# Substitutions in an antibody Fv against ribosomal protein bL17

The binder covered a two-part surface on large ribosomal subunit protein bL17: a helical stretch of mixed charged and nonpolar residues, and an acidic loop near the C-terminus that includes a proline and a valine. All structures were computed, and all outcomes came from calculated interface scores rather than experiments.

Target sequence: MRHRHGLRKLNRTSSHRLAMLRNMSNSLIEHEVIKTTLPKAKELRKVVEPLITLGKKPSLANRRLAFNRLRDRDSVTKLFEVLGPRYATRPGGYLRVLKFGFRVGDNAPMALVELLDRPEVEEVEVQEAE

Starting Fv: VH: QVQLKQSGPGLVQPSQSLSITCTVSGFSLTDVNIHWVRQSPGKGLEWLGVIRSDGSTKYNTPFTSRLSINKDNSKSQVFFKMNSLQSNDTAIYYCARTFSKYGDEFAYWGQGTLVTVSA VL: DILLTQSPVILSVSPGERVSFSCRASQSIQNHLHWYQQRTNGSPRLLIKYASSLEDGIPSRFSGSGSGTDFTLSINSVESEDIADYYCQQFRKYPYTFGAGTKLELK

Predicted starting complex, target first:
């Protein structure tokens, strides 16, 4: 059972976790393939897929919403200029989470998170997130 | 304002080299990719290659042995060099940039450089 | 290499008419196709990216559709300033390739 201190820590933890997920979202948008723990990868999918859906509907309001989430101008630019058009007709699921072994030391389950339907010409560099 | 200005037209003798400088303004070469495309009456638009924001290159296969694309980010210049020109290399040569280093579209184009290879 | 076949070679229309440009790819390119306009003595101009996404500053009379192998550029009411050559370009695979173009002219 979590006590009252856990609830206050949850608020601080929620701010840290939101900042971490924002940084991971920016990294995924930039690099299109990242490596992280499996639990973080599943949470990241829940954050990034709505952002890509937002990118399919360009407007000043939607760009502002995306910036409020990402706080990174380059990521918002790519979201609306590249990712939105890329997935314009895709019915759903823009990301794939692949199991990717275990981390040395603590044996944490790892995953690759990747954006789908990349042009074959696109170069991809896997980035370690967090 | 975004601009790509190309060095002027050229008359080239057979077997000689072509050099074109694309001088850019209004953006940084580290934020975009620069493509080279030529246009001839017989073959239309033909992609020649790219120099990317990070300096890596890719060339269209028929040109890999005679094409070199380089840049100087601090001078805002991209250098196109092609060796061993023949008459079928007569064309208008363009540099073009993407919107960002993430893009694949040719969003802004230079004015073109007419290159005539004499018979 | 991926071949793009544009048809027809020439479109002759009256002002105000609707016109469509065809581009057919030799293999599936998903929506990895751009459209360009080139006026006489001008450089190419980006109109549409990813088959259907209208570029900022391009008039809303232009639209694009299609995916896979069959793509269409449309002008719903042709204006005199639309006299140009129109090219499709694929960016699915290297080398990037262009169609041979369709010339739009007024009757």
């Amino acid at each position: 059972m979590r006590h009252r201190h856990g609830l206050r820590k949850l608020n601080r933890t929620s701010s840290h976790r939101l900042a971490m997920l924002r940084n991971m979202s920016n990294s995924l948008i930039e690099h299109e393939v990242i490596k992280t723990t499996l639990p973080k990868a599943k949470e990241l999918r829940k954050v990034v897929e709505p952002l890509i859906t937002l990118g399919k509907k360009p407007s000043l309001a939607n760009r502002r919403l995306a910036f409020n989430r990402l706080r990174d101008r380059d990521s918002v630019t790519k979201l609306f200029e590249v990712l939105g058009p890329r997935y314009a007709t895709r019915p759903g699921g823009y990301l794939r989470v692949l199991k990717f072994g275990f981390r040395v030391g603590d044996n944490a389950p790892m995953a690759l998170v990747e954006l789908l339907d990349r042009p074959e010409v696109e170069e991809v560099e896997v980035q370690e997130a967090e | 304002q975004v601009q790509l200005k190309q060095s002027g037209p050229g008359l080239v003798q057979p077997s000689q080299s072509l050099s074109i400088t694309c001088t850019v303004s209004g953006f940084s070469l580290t934020d975009v990719n620069i493509h080279w495309v030529r246009q001839s009456p017989g073959k239309g638009l033909e992609w020649l290659g790219v120099i990317r924001s990070d300096g890596s290159t890719k060339y269209n296969t028929p040109f890999t042995s005679r094409l070199s694309i380089n840049k100087d980010n601090s001078k805002s210049q991209v250098f196109f060099k092609m060796n061993s020109l023949q008459s079928n290399d007569t064309a208008i040569y363009y540099c073009a940039r993407t919107f960002s280093k993430y893009g694949d579209e040719f969003a802004y184009w230079g004015q073109g450089t007419l290159v005539t290879v004499s018979a | 290499d991926i071949l793009l076949t544009q048809s027809p070679v020439i479109l002759s229309v009256s002002p105000g008419e609707r016109v469509s440009f065809s581009c057919r790819a030799s293999q599936s390119i998903q929506n990895h196709l751009h459209w360009y306009q080139q006026r006489t003595n001008g450089s190419p101009r980006l109109l549409i990216k990813y088959a259907s996404s209208l570029e900022d500053g391009i008039p809303s009379r232009f639209s694009g559709s299609g995916s896979g192998t069959d793509f269409t550029l449309s002008i719903n009411s042709v204006e005199s300033e639309d006299i140009a050559d129109y090219y499709c370009q694929q960016f699915r695979k290297y080398p990037y390739t262009f169609g041979a173009g369709t010339k739009l002219e007024l009757k």

Binder residues carry the prefix HC (heavy chain) or LC (light chain), and unprefixed residues belong to the target. Numbering is sequential along each chain.

In the starting model, the HC CDR3 lay against E81 and K78, the LC CDR1 and CDR2 met P85 and R86, and the LC CDR3 ran alongside R118 to V121.

## 1. HC S56D and LC Y96Q

HC S56 had no stable contact with the target, while LC Y96 rested against V121. The mutant scored about level with the start, which remained the working design.

LC Q96 only grazed V121, and HC D56 sat near the like-charged E123. Elsewhere, LC K49 gained a salt bridge with E81 and LC Y94 a hydrogen bond to the V121 backbone. These gains may have offset the poorer packing and the repulsion.

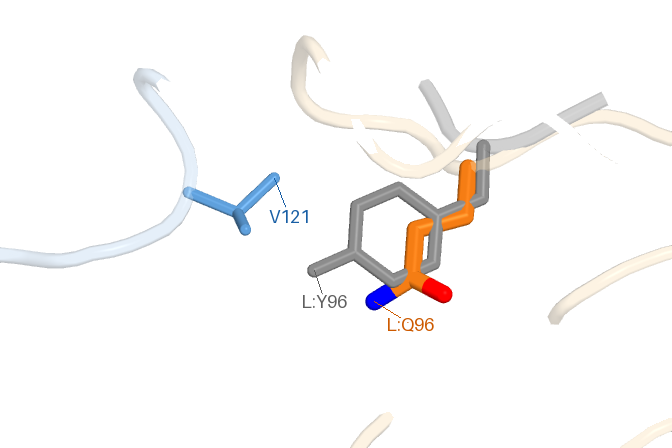
LC Y96Q beside V121, with the old side chain in gray, the new one in orange and the target in blue. Each close-up shows one of several predicted models, with close polar atoms joined by dashes; some don't hold up in repeat predictions, and the text doesn't count them.

## 2. LC K93R

LC K93, in CDR3, lay against E120. The score was essentially unchanged with arginine, and the substitution was not kept.

LC R93 formed a salt bridge with E120. Lysine had already supplied a positive charge there, which may be why the pairing added little.

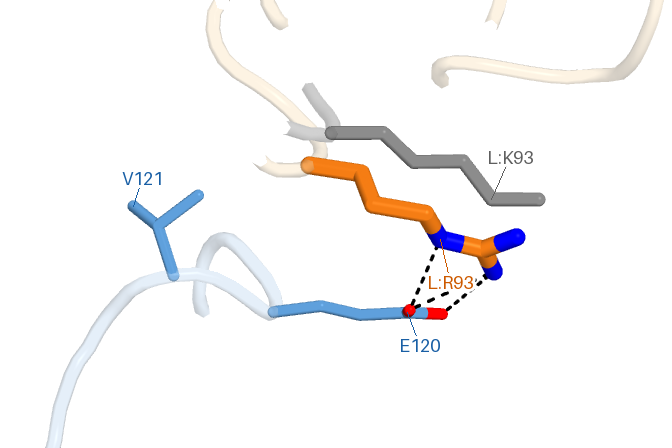
LC K93R with target E120 and V121.

## 3. HC G103S and LC R92Y

HC G103 brushed V82. LC R92 hydrogen-bonded to the R118 backbone and held E120 through packing, a salt bridge and a backbone-to-backbone hydrogen bond. This mutant was superior by the score and became the working design.

LC Y92 gave up the salt bridge and the R118 bond, but lay over P119 and E120 and paired its backbone with both E120 and V121. LC F91 lost its contact with P119, and HC S103 still only brushed V82. An aromatic ring against proline and longer backbone pairing plausibly explained the gain, although neither substitution was tested alone.

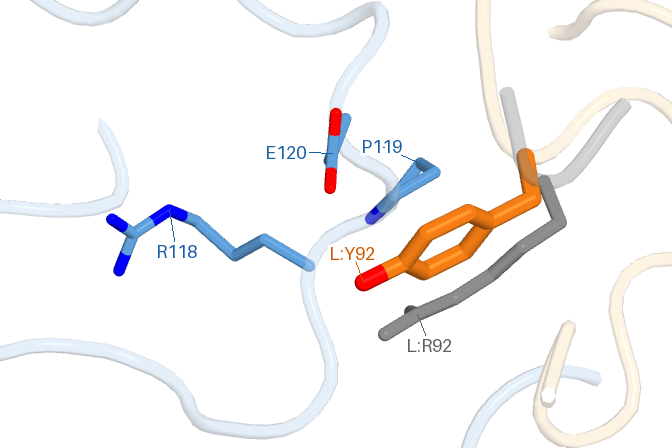
LC R92Y with target R118, P119 and E120.

## 4. HC S100K

HC S100, in CDR3, made only glancing contact with T77 and E81. By the score, the lysine mutant was far inferior, and it was dropped.

HC K100 packed against T77. HC Y102 traded its packing on D74 for a hydrogen bond to that residue's backbone and contact with V82, while LC K93 came away from E120. The longer side chain may have disturbed the fit around it.

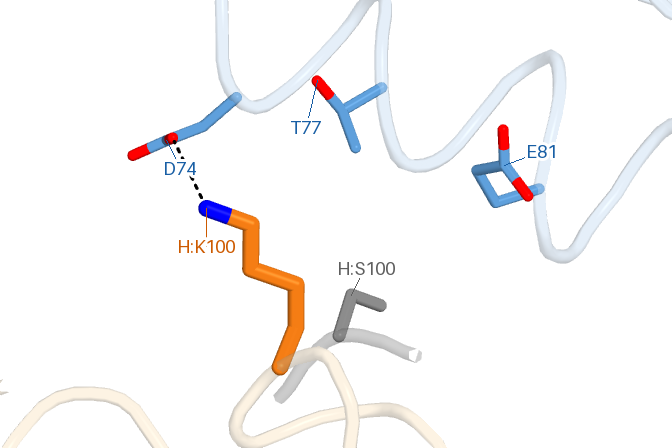
HC S100K with target D74, T77 and E81.

## 5. HC Y102N

In the working design, HC Y102 leaned on D74 and K78. Asparagine proved inferior by the score, so tyrosine stayed.

HC N102 kept the K78 contact but no longer packed against D74. The small amide probably could not cover as much of the helix as the aromatic ring had.

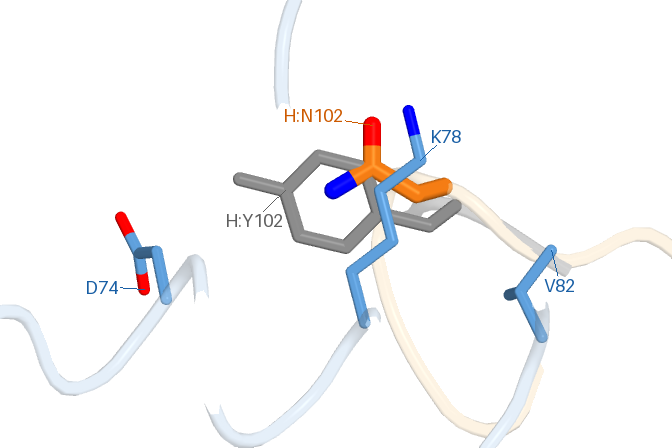
HC Y102N with target D74, K78 and V82.

## 6. HC S103T and LC Y96P

HC S103 lightly touched V82, and LC Y96 sat against V121. The pair was far inferior by the score and was discarded.

The binder could not be placed reliably on the target, leaving no contacts to interpret. Proline may have distorted the LC CDR3, or branched threonine may have crowded the HC CDR3, but the effects could not be separated.

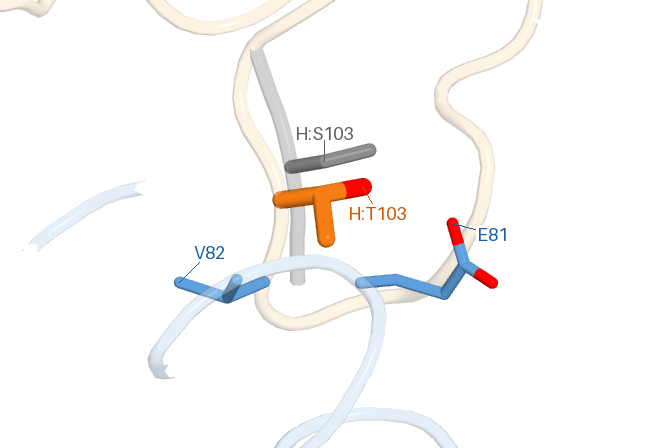
HC S103T with target E81 and V82.

## 7. LC S53I

LC S53, in CDR2, just reached P85. With isoleucine the design was superior by the score, and the substitution was carried forward.

LC I53 packed against both P85 and A88, where the target helix gives way to a loop. These nonpolar residues probably suited a larger hydrophobic side chain better than a short polar one.

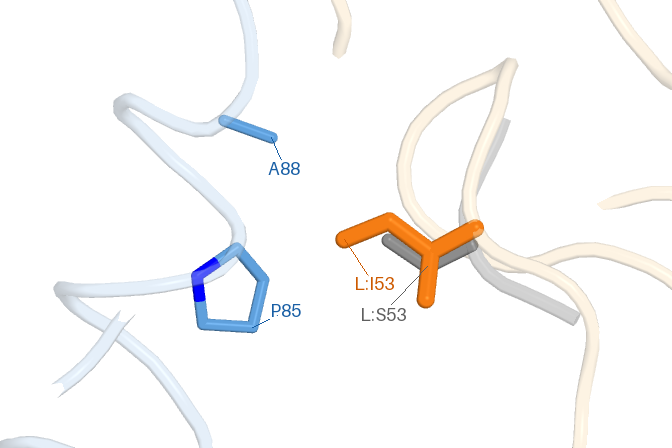
LC S53I with target P85 and A88.

## 8. LC Y50W and LC K93P

LC Y50 covered P85 and R86, and LC K93 lay against E120. The score placed this mutant far below the working design, and neither substitution was retained.

LC W50 added contact with V82, and HC K58 gained a salt bridge with E122. However, LC P93 scarcely met E120, LC Y92 lost its backbone bond with V121, and LC Y96 no longer packed there. The clustered losses suggested that proline had reshaped the LC CDR3, though a cost from tryptophan could not be excluded.

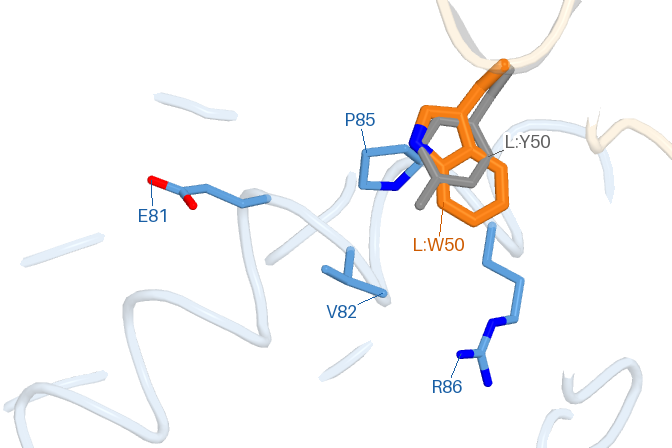
LC Y50W with target E81, V82, P85 and R86.

## 9. HC D104Y and LC K93R

HC D104 skimmed V121, while LC K93 contacted E120. The mutant was comparable by the score, and the working design stood.

HC Y104 packed against P119 and V121 and hydrogen-bonded to E122, and LC R93 again formed a salt bridge with E120. The added contacts did not explain the flat result.

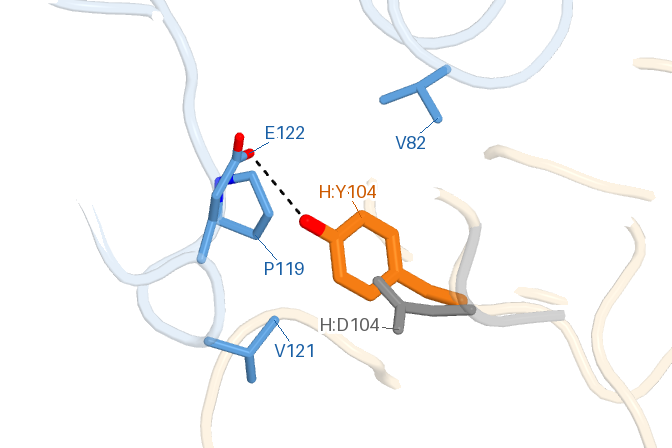
HC D104Y with target V82, P119, V121 and E122.

## 10. HC D104Y

Here HC D104, with its marginal contact to V121, was replaced alone. The score showed no real difference, and aspartate was retained.

HC Y104 made the same contacts as in the preceding mutant, so LC K93R was unlikely to have masked a benefit. The cost of accommodating the ring may have balanced what it gained.

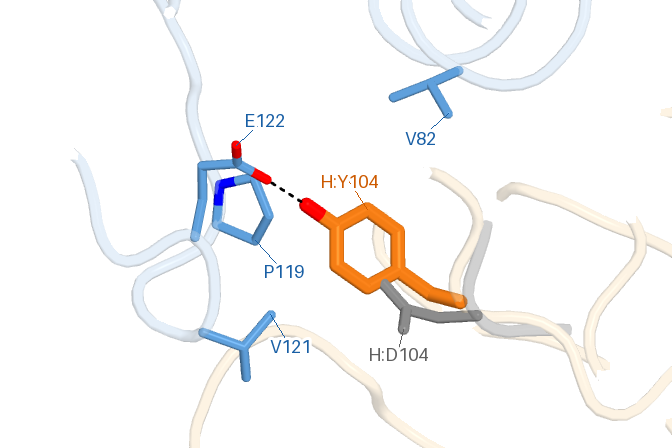
HC D104Y as a single substitution, with target V82, P119, V121 and E122.

## 11. HC S103Y and LC Y92D

HC S103 grazed V82. LC Y92 lay over P119 and E120 and shared backbone hydrogen bonds with E120 and V121. Far inferior by the score, this mutant was set aside.

LC D92 kept the backbone bonds but lost the packing and put a negative charge beside E120. HC Y103 packed against V82 and P119, LC F91 regained P119, and LC H32 bonded to the D117 backbone. Meanwhile D74 lost both its salt bridge with HC K101 and its packing with HC Y102. Repulsion at the loop and displacement along the helix could both have contributed.

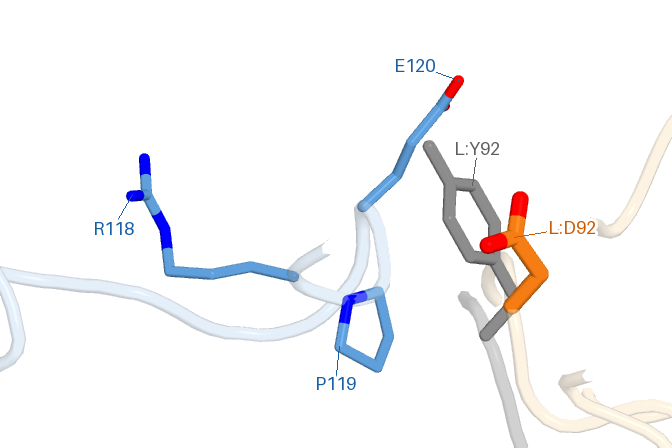
LC Y92D with target R118, P119 and E120.

## 12. LC Y96V

LC Y96 rested against V121. The valine mutant came out inferior by the score and was not adopted.

LC V96 made no lasting target contact. LC F91 picked up V121, but LC Y50 lost its packing against R86. Valine was probably too short to replace the ring. Glutamine had been tolerated in the first mutant, but alongside new polar contacts that may have compensated.

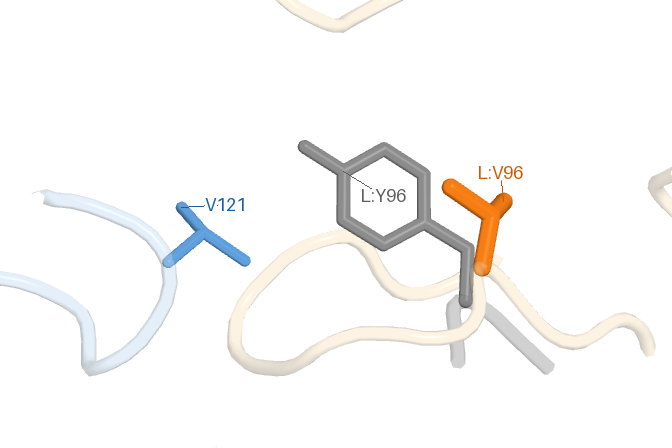
LC Y96V with target V121.

## 13. HC K58R

HC K58, in CDR2, had no consistent contact with the target. Arginine was neither superior nor inferior by the score, so lysine remained.

HC R58 only just reached E123. Exchanging one positive residue for another at the rim of the interface probably altered too little to matter.

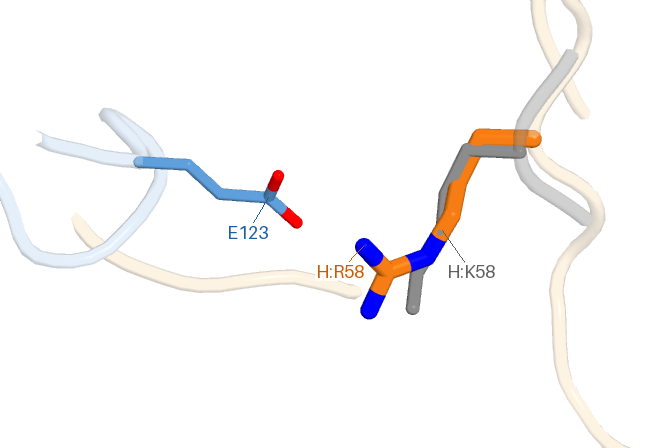
HC K58R with target E123.

## 14. HC S100K and LC Y92F

HC S100 lightly touched T77 and E81, while LC Y92 covered P119 and E120 and paired with the target backbone. The combination was inferior by the score and was not kept.

LC F92 reproduced the tyrosine's contacts, and HC K100 again packed against T77. Lysine was the likelier cause, given its effect alone in the fourth mutant, but phenylalanine was never tested separately.

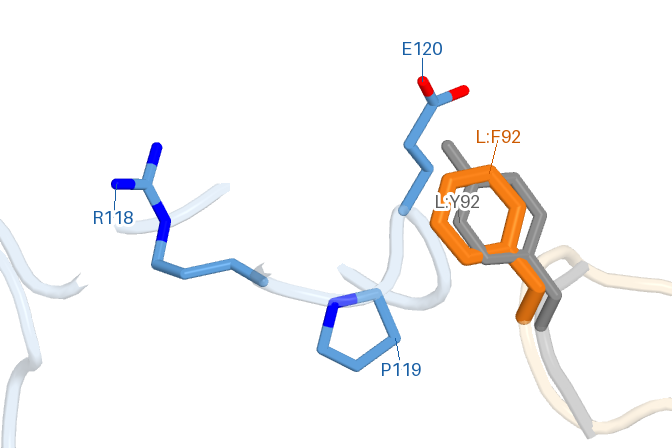
LC Y92F with target R118, P119 and E120.

## The resulting design

The best design was the seventh mutant, carrying HC G103S, LC S53I and LC R92Y. It was far superior to the start by the score, and its interface was predicted with confidence.

Final Fv: VH: QVQLKQSGPGLVQPSQSLSITCTVSGFSLTDVNIHWVRQSPGKGLEWLGVIRSDGSTKYNTPFTSRLSINKDNSKSQVFFKMNSLQSNDTAIYYCARTFSKYSDEFAYWGQGTLVTVSA VL: DILLTQSPVILSVSPGERVSFSCRASQSIQNHLHWYQQRTNGSPRLLIKYASILEDGIPSRFSGSGSGTDFTLSINSVESEDIADYYCQQFYKYPYTFGAGTKLELK

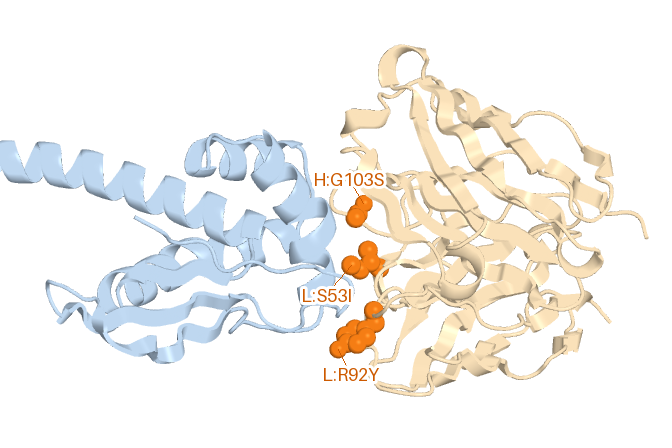
The whole final complex, with the target in pale blue, the binder in pale orange and the side chains that differ from the start as orange spheres.

## What this target wanted

Along the acidic loop, the predictions favored packing and backbone pairing: an aromatic ring at LC 92 over P119 and E120, its backbone bonded to E120 and V121, and LC Y94 and LC Y96 against V121. Around P85, they favored hydrophobic isoleucine at LC 53, with LC Y50 covering P85 and R86 and LC N31 bonding to their backbone. Further back along the helical stretch, the favored design had a positive residue at HC 101 paired with D74 and a tyrosine at HC 102 spanning D74 and K78, with small serines at HC 100 and HC 103.

The predictions disfavored lysine at HC 100, asparagine at HC 102 and valine at LC 96. Prolines in the LC CDR3, aspartate at LC 92, tryptophan at LC 50 and larger residues at HC 103 also looked best avoided, though each was seen only in a double mutant. Arginine at LC 93 or HC 58 and tyrosine at HC 104 brought no predicted advantage, so added contacts alone were a poor guide to improvement.